Biochemist: Which surface of this cyanobacterial glutaredoxin does the binder cover?

Structural biologist: A patch of loops and helices with exposed aromatic rings beside a cluster of acidic side chains. All structures and outcomes here are computed, and no experiment backs them.

Biochemist: The target sequence is MTTTTDPQALEAEILSEITTHKICAFTKGSKAMPRCGFTMQLKQFFDNLGYPYEFVDVLENMEKRDKLSQMTNWPTLPKVFIGGKFYGDTDILDEMVANGDLETLLKATFDGEAPAQS

The starting minibinder, 76 residues long, is QSPDERRMLRRLRKFRRIAERANREGLEDLHDYFIKYKHLLEEIGKKNPRVAEFAKRLIRRAEEIYRAALARIAKQ

The two are predicted to dock like this:
Amino acid sequence: MTTTTDPQALEAEILSEITTHKICAFTKGSKAMPRCGFTMQLKQFFDNLGYPYEFVDVLENMEKRDKLSQMTNWPTLPKVFIGGKFYGDTDILDEMVANGDLETLLKATFDGEAPAQS
Amino acid sequence: QSPDERRMLRRLRKFRRIAERANREGLEDLHDYFIKYKHLLEEIGKKNPRVAEFAKRLIRRAEEIYRAALARIAKQ
Repeated sequence: MTTTTDPQALEAEILSEITTHKICAFTKGSKAMPRCGFTMQLKQFFDNLGYPYEFVDVLENMEKRDKLSQMTNWPTLPKVFIGGKFYGDTDILDEMVANGDLETLLKATFDGEAPAQS
Repeated sequence: QSPDERRMLRRLRKFRRIAERANREGLEDLHDYFIKYKHLLEEIGKKNPRVAEFAKRLIRRAEEIYRAALARIAKQ
């Protein structure tokens, strides 16, 4: 008997996570305990924006990391989803801040609600 | 220097810093970041034909940086 995770179940799990949370990132480490400098950088980025966000720690789940890379065609963590769609990491998100696209996306994603102050 | 050329140079410099700091424990990450930055340079060159040759030169530079990092780690 194999112990390999069913690929369809794994994809369904990922889809559930990215639709349950309006901002969902797959990371090395959690919000409470980032395990990589890039996870810490992403945490700081979203803390400054003030919208609710969730990290799913996949550091020790190689099958889920491989599936996410396949689904996104993006080889690195973190992997950021907003409104169920993939937006890369801070290299892409920083550009969207600069041109106003991120503000527009977040307002639409959160139904026009303003972010929490500070 | 165009905005796209500046973006590509910034990407290359960021990858260079990652590669210069990499150690044996970071080999998987080094490979993944090389692939990411190569992809990002390729996409800019595809979307802006005027910088396509510049993108190819920077990708070759990234490859050299990556191979140098692998060689350094292998000797440590």

How do they meet?

Structural biologist: The binder's first helix sets Arg7, Arg11 and Lys14 against the target's Asp91 and Glu95. Its second helix lies across the target's Phe38, Trp74 and Pro75.

Biochemist: What does K14D do, in the first helix?

Structural biologist: It ranks worse than the start. Binder Lys14 forms a salt bridge with target Asp91, whereas the aspartate candidate has no reliable placement, plausibly because like charges repel.

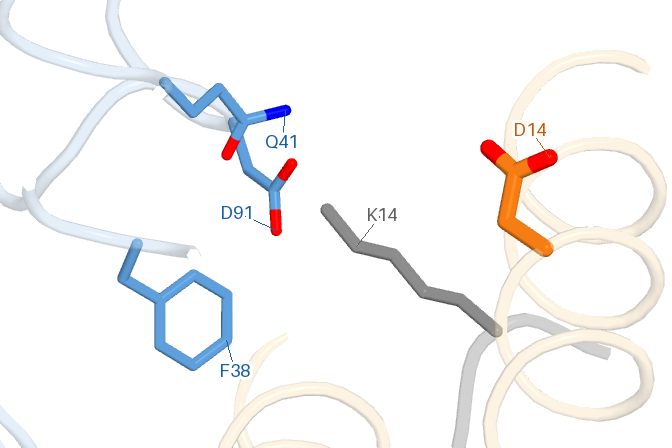
K14D near target Phe38, Gln41 and Asp91, with the old side chain gray, the new one orange and target residues blue. Each close-up shows one of several predicted models, with close polar atoms joined by dashes; some don't hold up in repeat predictions, and the text doesn't count them.

Biochemist: And H39S, in the second helix?

Structural biologist: It ranks about level. Histidine only grazes target Asn73 and serine makes no lasting contact, so little seems lost. The start remains the running best.

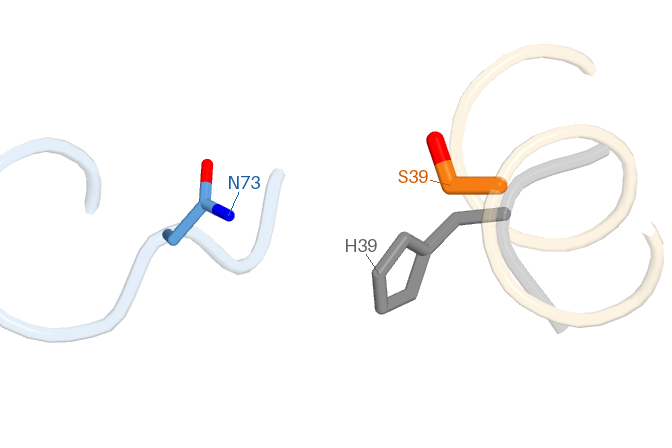
H39S beside target Asn73.

Biochemist: What about K14L/L40I?

Structural biologist: The pair underperforms in silico. Binder Ile40 rests on target Trp74 as leucine does, but Leu14 cannot keep the salt bridge to target Asp91, the likelier cost.

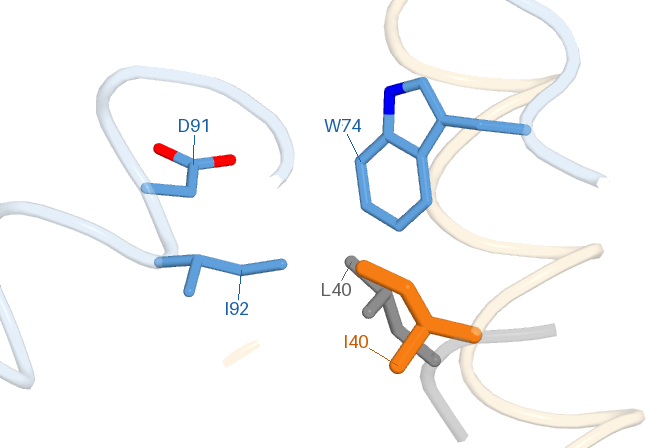
L40I with target Trp74, Asp91 and Ile92.

Biochemist: How does R11H/E28W fare?

Structural biologist: It is predicted to bind far worse. The changes remove salt bridges to target Asp91 and Arg65, respectively, and the model finds no convincing arrangement. Either could be responsible.

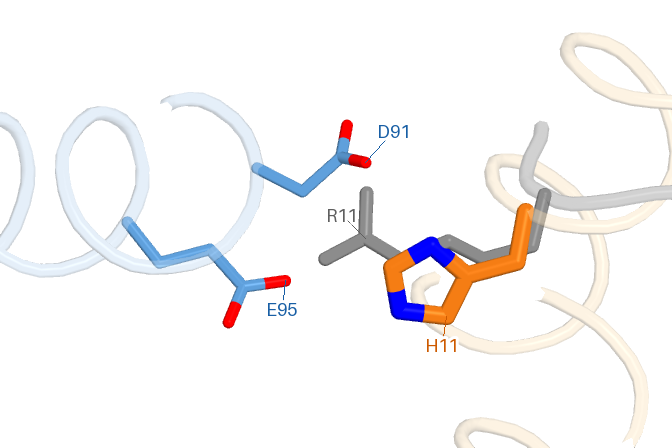
R11H near target Asp91 and Glu95.

Biochemist: And R11F?

Structural biologist: It ranks far better and becomes the running best. Phenylalanine packs against target Asp91 in place of arginine's salt bridge. Binder Lys14 also gains a salt bridge to target Asp94, and binder Asp32 meets target Phe38. Perhaps a rigid ring seats the helix better than a flexible charged chain.

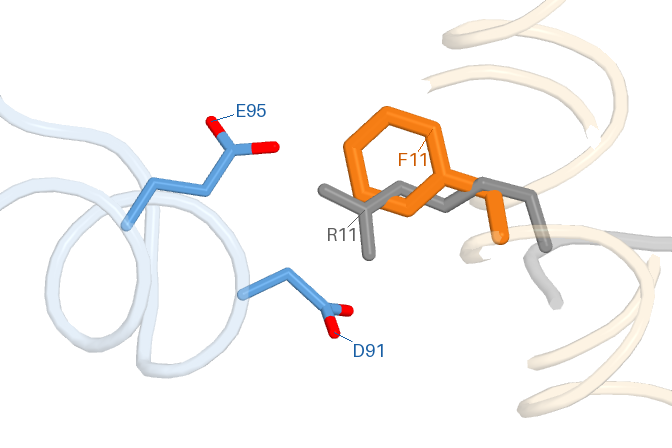
R11F with target Asp91 and Glu95.

Biochemist: What comes of E28L/D32E, in the second helix?

Structural biologist: It is inferior by the score. In the running best, both acids pair with target Lys28. Binder Glu32 keeps that bridge and the packing on target Phe38, but Leu28 loses contact, which may explain the decline.

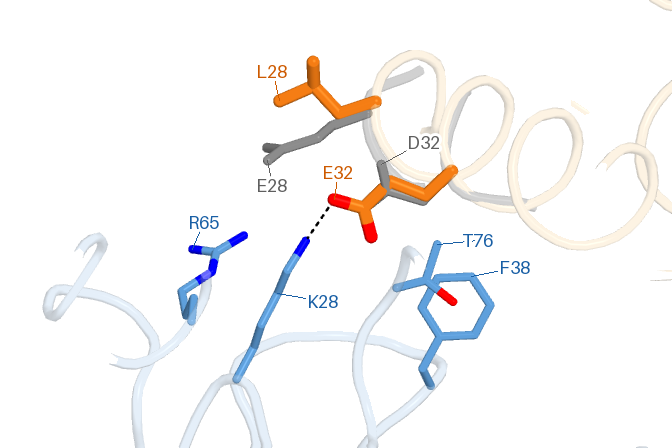
E28L/D32E among target Lys28, Phe38, Arg65 and Thr76.

Biochemist: Does L40I alone matter?

Structural biologist: It is predicted to be tolerated, with no real gain, and is not kept. Either hydrophobic side chain covers target Trp74, which binder His39 now touches too.

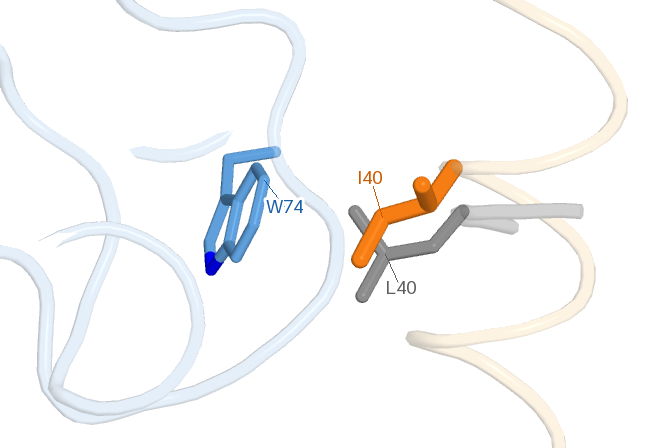
L40I against target Trp74.

Biochemist: What about H31T?

Structural biologist: The ranking is essentially unchanged, so the running best stands. Neither side chain at this second-helix position engages the target.

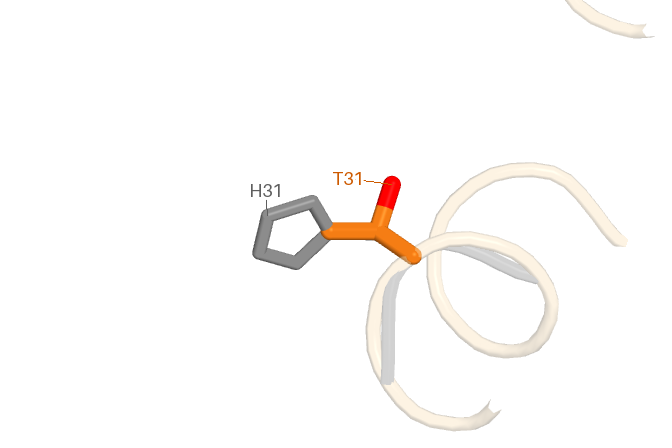
H31T, with no target residue near enough to draw.

Biochemist: And R7A?

Structural biologist: It is predicted to be very damaging. Arginine both lies against target Glu95 and pairs with its charge, while alanine hardly reaches it. The binder shifts, and its Asp29 replaces Glu28 and Asp32 as the partner of target Lys28. Arg7 therefore looks like an anchor.

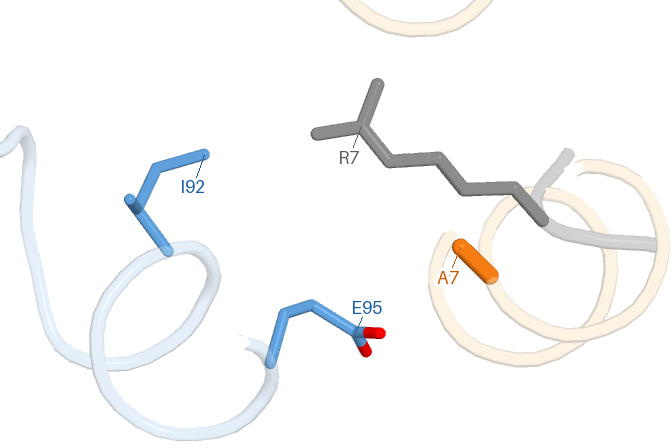
R7A near target Ile92 and Glu95.

Biochemist: How about R7N/L40A?

Structural biologist: It ranks far worse, with no trustworthy binding mode. Asparagine lacks the charge that pairs with target Glu95, and alanine offers less to cover target Trp74. Their effects cannot be separated here.

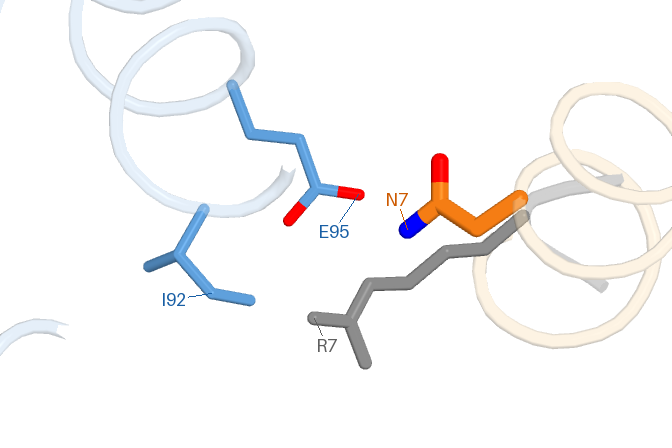
R7N laid onto the earlier design's pose, near target Ile92 and Glu95.

Biochemist: And R7N/E28D?

Structural biologist: This also underperforms badly in silico. Binder Asn7 loses target Glu95, and the shorter Asp28 loses target Lys28 despite keeping its charge. The bridge from binder Lys14 to target Asp94 goes too. Reach may matter alongside charge.

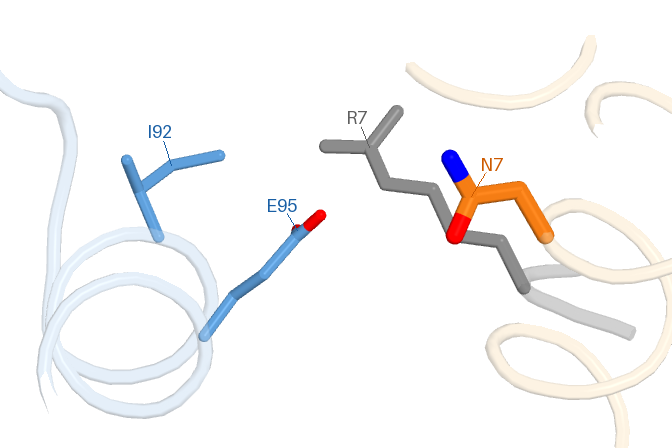
R7N with target Ile92 and Glu95.

Biochemist: What does Y37H do, in the second helix?

Structural biologist: It is predicted to bind worse. Tyrosine packs against target Asp91 and hydrogen-bonds to it, while the smaller histidine only brushes it. Binder Tyr33 picks up a hydrogen bond there, apparently without compensating, and binder Asp32 leaves target Phe38.

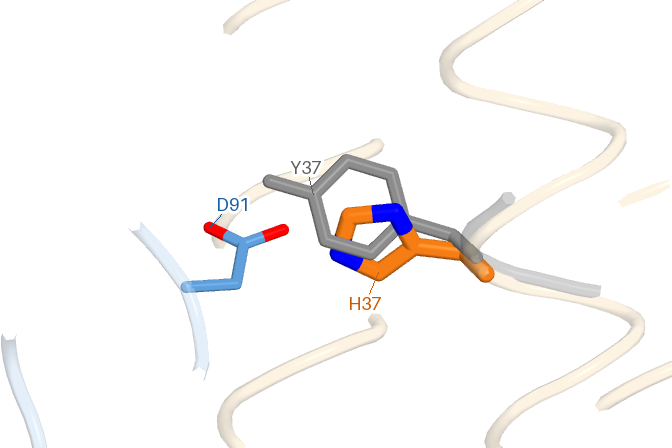
Y37H beside target Asp91.

Biochemist: And H39F/R61E?

Structural biologist: It is on a par by the score and is not carried forward. In the running best, binder His39 packs on target Asn73 and Pro75 and hydrogen-bonds to the Asn73 backbone. Phenylalanine instead lies against target Trp74 and Pro75, seemingly an even trade. Binder position 61, in the third helix, stays out of contact.

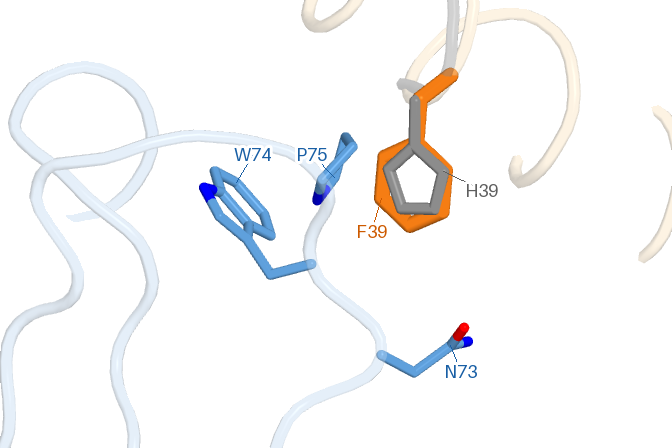
H39F with target Asn73, Trp74 and Pro75.

Biochemist: What happens with K14N/E28N?

Structural biologist: It ranks far worse. Binder Asn14 offers a hydrogen bond to target Asp91 where lysine forms salt bridges with Asp91 and Asp94. Binder Asn28 lets go of target Lys28, as does binder Asp32. Neutral amides seem poor substitutes for these charges, though neither change is isolated.

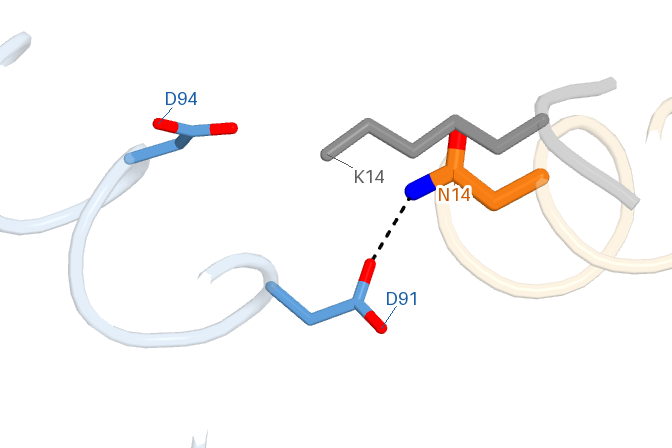
K14N near target Asp91 and Asp94.

Biochemist: How does F11M compare?

Structural biologist: It is far inferior by the score. Methionine fails to keep the ring's packing on target Asp91, and binder Lys14 loses target Asp94. Being hydrophobic appears insufficient here, and the ring's shape may be what counts.

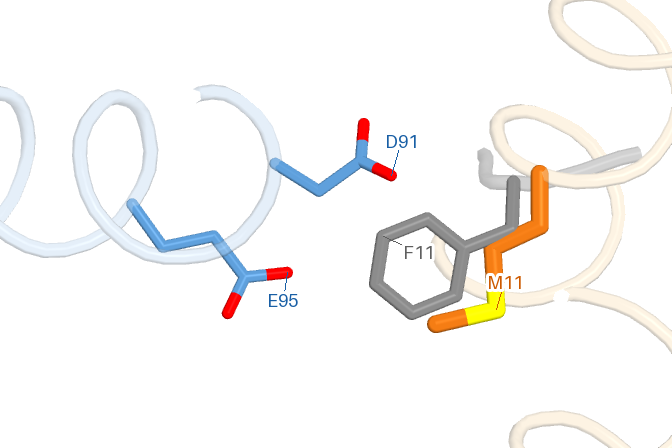
F11M with target Asp91 and Glu95.

Biochemist: And H39K/L40F?

Structural biologist: It underperforms in silico. Binder Phe40 touches target Asp91 as well as Trp74, but Lys39 gives up histidine's backbone hydrogen bond and scarcely meets target Asn73. Binder Glu28 and Asp32 cede target Lys28 to Asp29, so the larger ring may be displacing the helix.

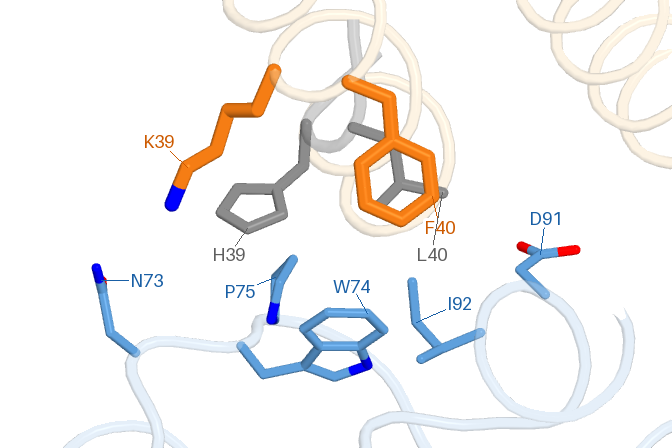
H39K/L40F among target Asn73, Trp74, Pro75, Asp91 and Ile92.

Biochemist: What about R10K/Y37F?

Structural biologist: It outperforms the running best in silico and replaces it. Binder Lys10, in the first helix, drops arginine's salt bridge to target Glu95, and Phe37 drops tyrosine's contacts with target Asp91. Meanwhile binder Tyr33 hydrogen-bonds to Asp91, Lys14 packs against it while losing target Asp94, and Ile18 meets target Phe38. The Tyr33 bond also appears with Y37H, so it cannot explain the gain by itself, and neither change can claim the credit alone.

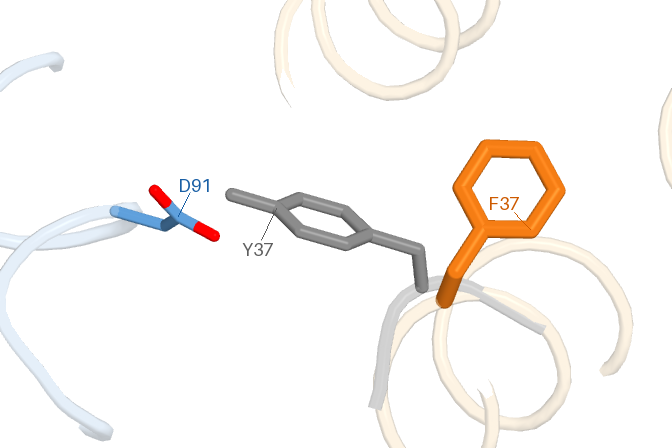
Y37F near target Asp91.

Biochemist: And D29V/H39M?

Structural biologist: It is predicted to bind far worse, and no dependable pose emerges. In the running best, binder Asp29 packs on target Phe38 and hydrogen-bonds to the backbone of target Gly37, while binder His39 bonds to the backbone of target Asn73. Neither new side chain suits those bonds. Position 39 accepts serine or phenylalanine in earlier backgrounds, so I suspect the valine more.

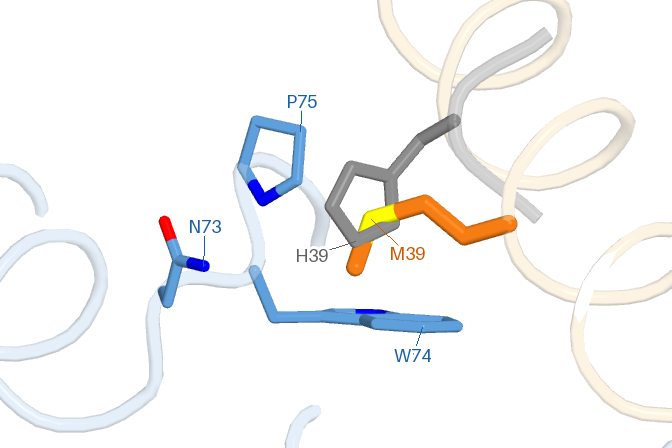
H39M with target Asn73, Trp74 and Pro75.

Biochemist: Which design is best overall?

Structural biologist: The one carrying R10K/R11F/Y37F, which ranks far better than the start and has a confidently predicted interface.

Its sequence is QSPDERRMLKFLRKFRRIAERANREGLEDLHDYFIKFKHLLEEIGKKNPRVAEFAKRLIRRAEEIYRAALARIAKQ

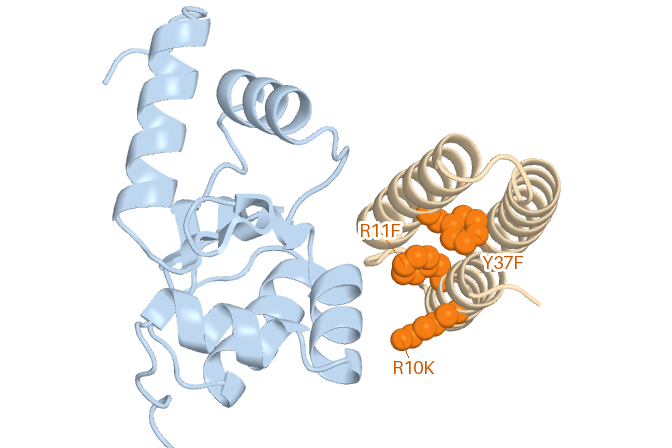
The final complex, target pale blue and binder pale orange, with side chains that differ from the start as orange spheres.

Biochemist: So what does this target want from a binder?

Structural biologist: At its acidic patch, the predictions favor binder Arg7 against target Glu95, and binder Lys14 and Lys36 against target Asp91, with Lys36 also reaching target Asp89. Binder position 11 does best with phenylalanine, rather than arginine or methionine. Binder Tyr33 supplies a hydrogen bond to Asp91, and Phe37 is favored at least in company with Lys10.

Elsewhere, they favor acidic binder Glu28 and Asp32 facing target Lys28, and binder Asp29 at the backbone of target Gly37. Binder Ile18 and Tyr33 cover target Phe38, binder Ile35 covers target Pro75, and leucine or isoleucine at binder position 40 suits target Trp74. Binder positions 31 and 61, and to a degree 39, look permissive.

The predictions argue against shortening Arg7, removing or reversing the charge of Lys14, and placing histidine at 37. Replacing Glu28 or Asp29 also looks risky, although that evidence comes only from combined changes.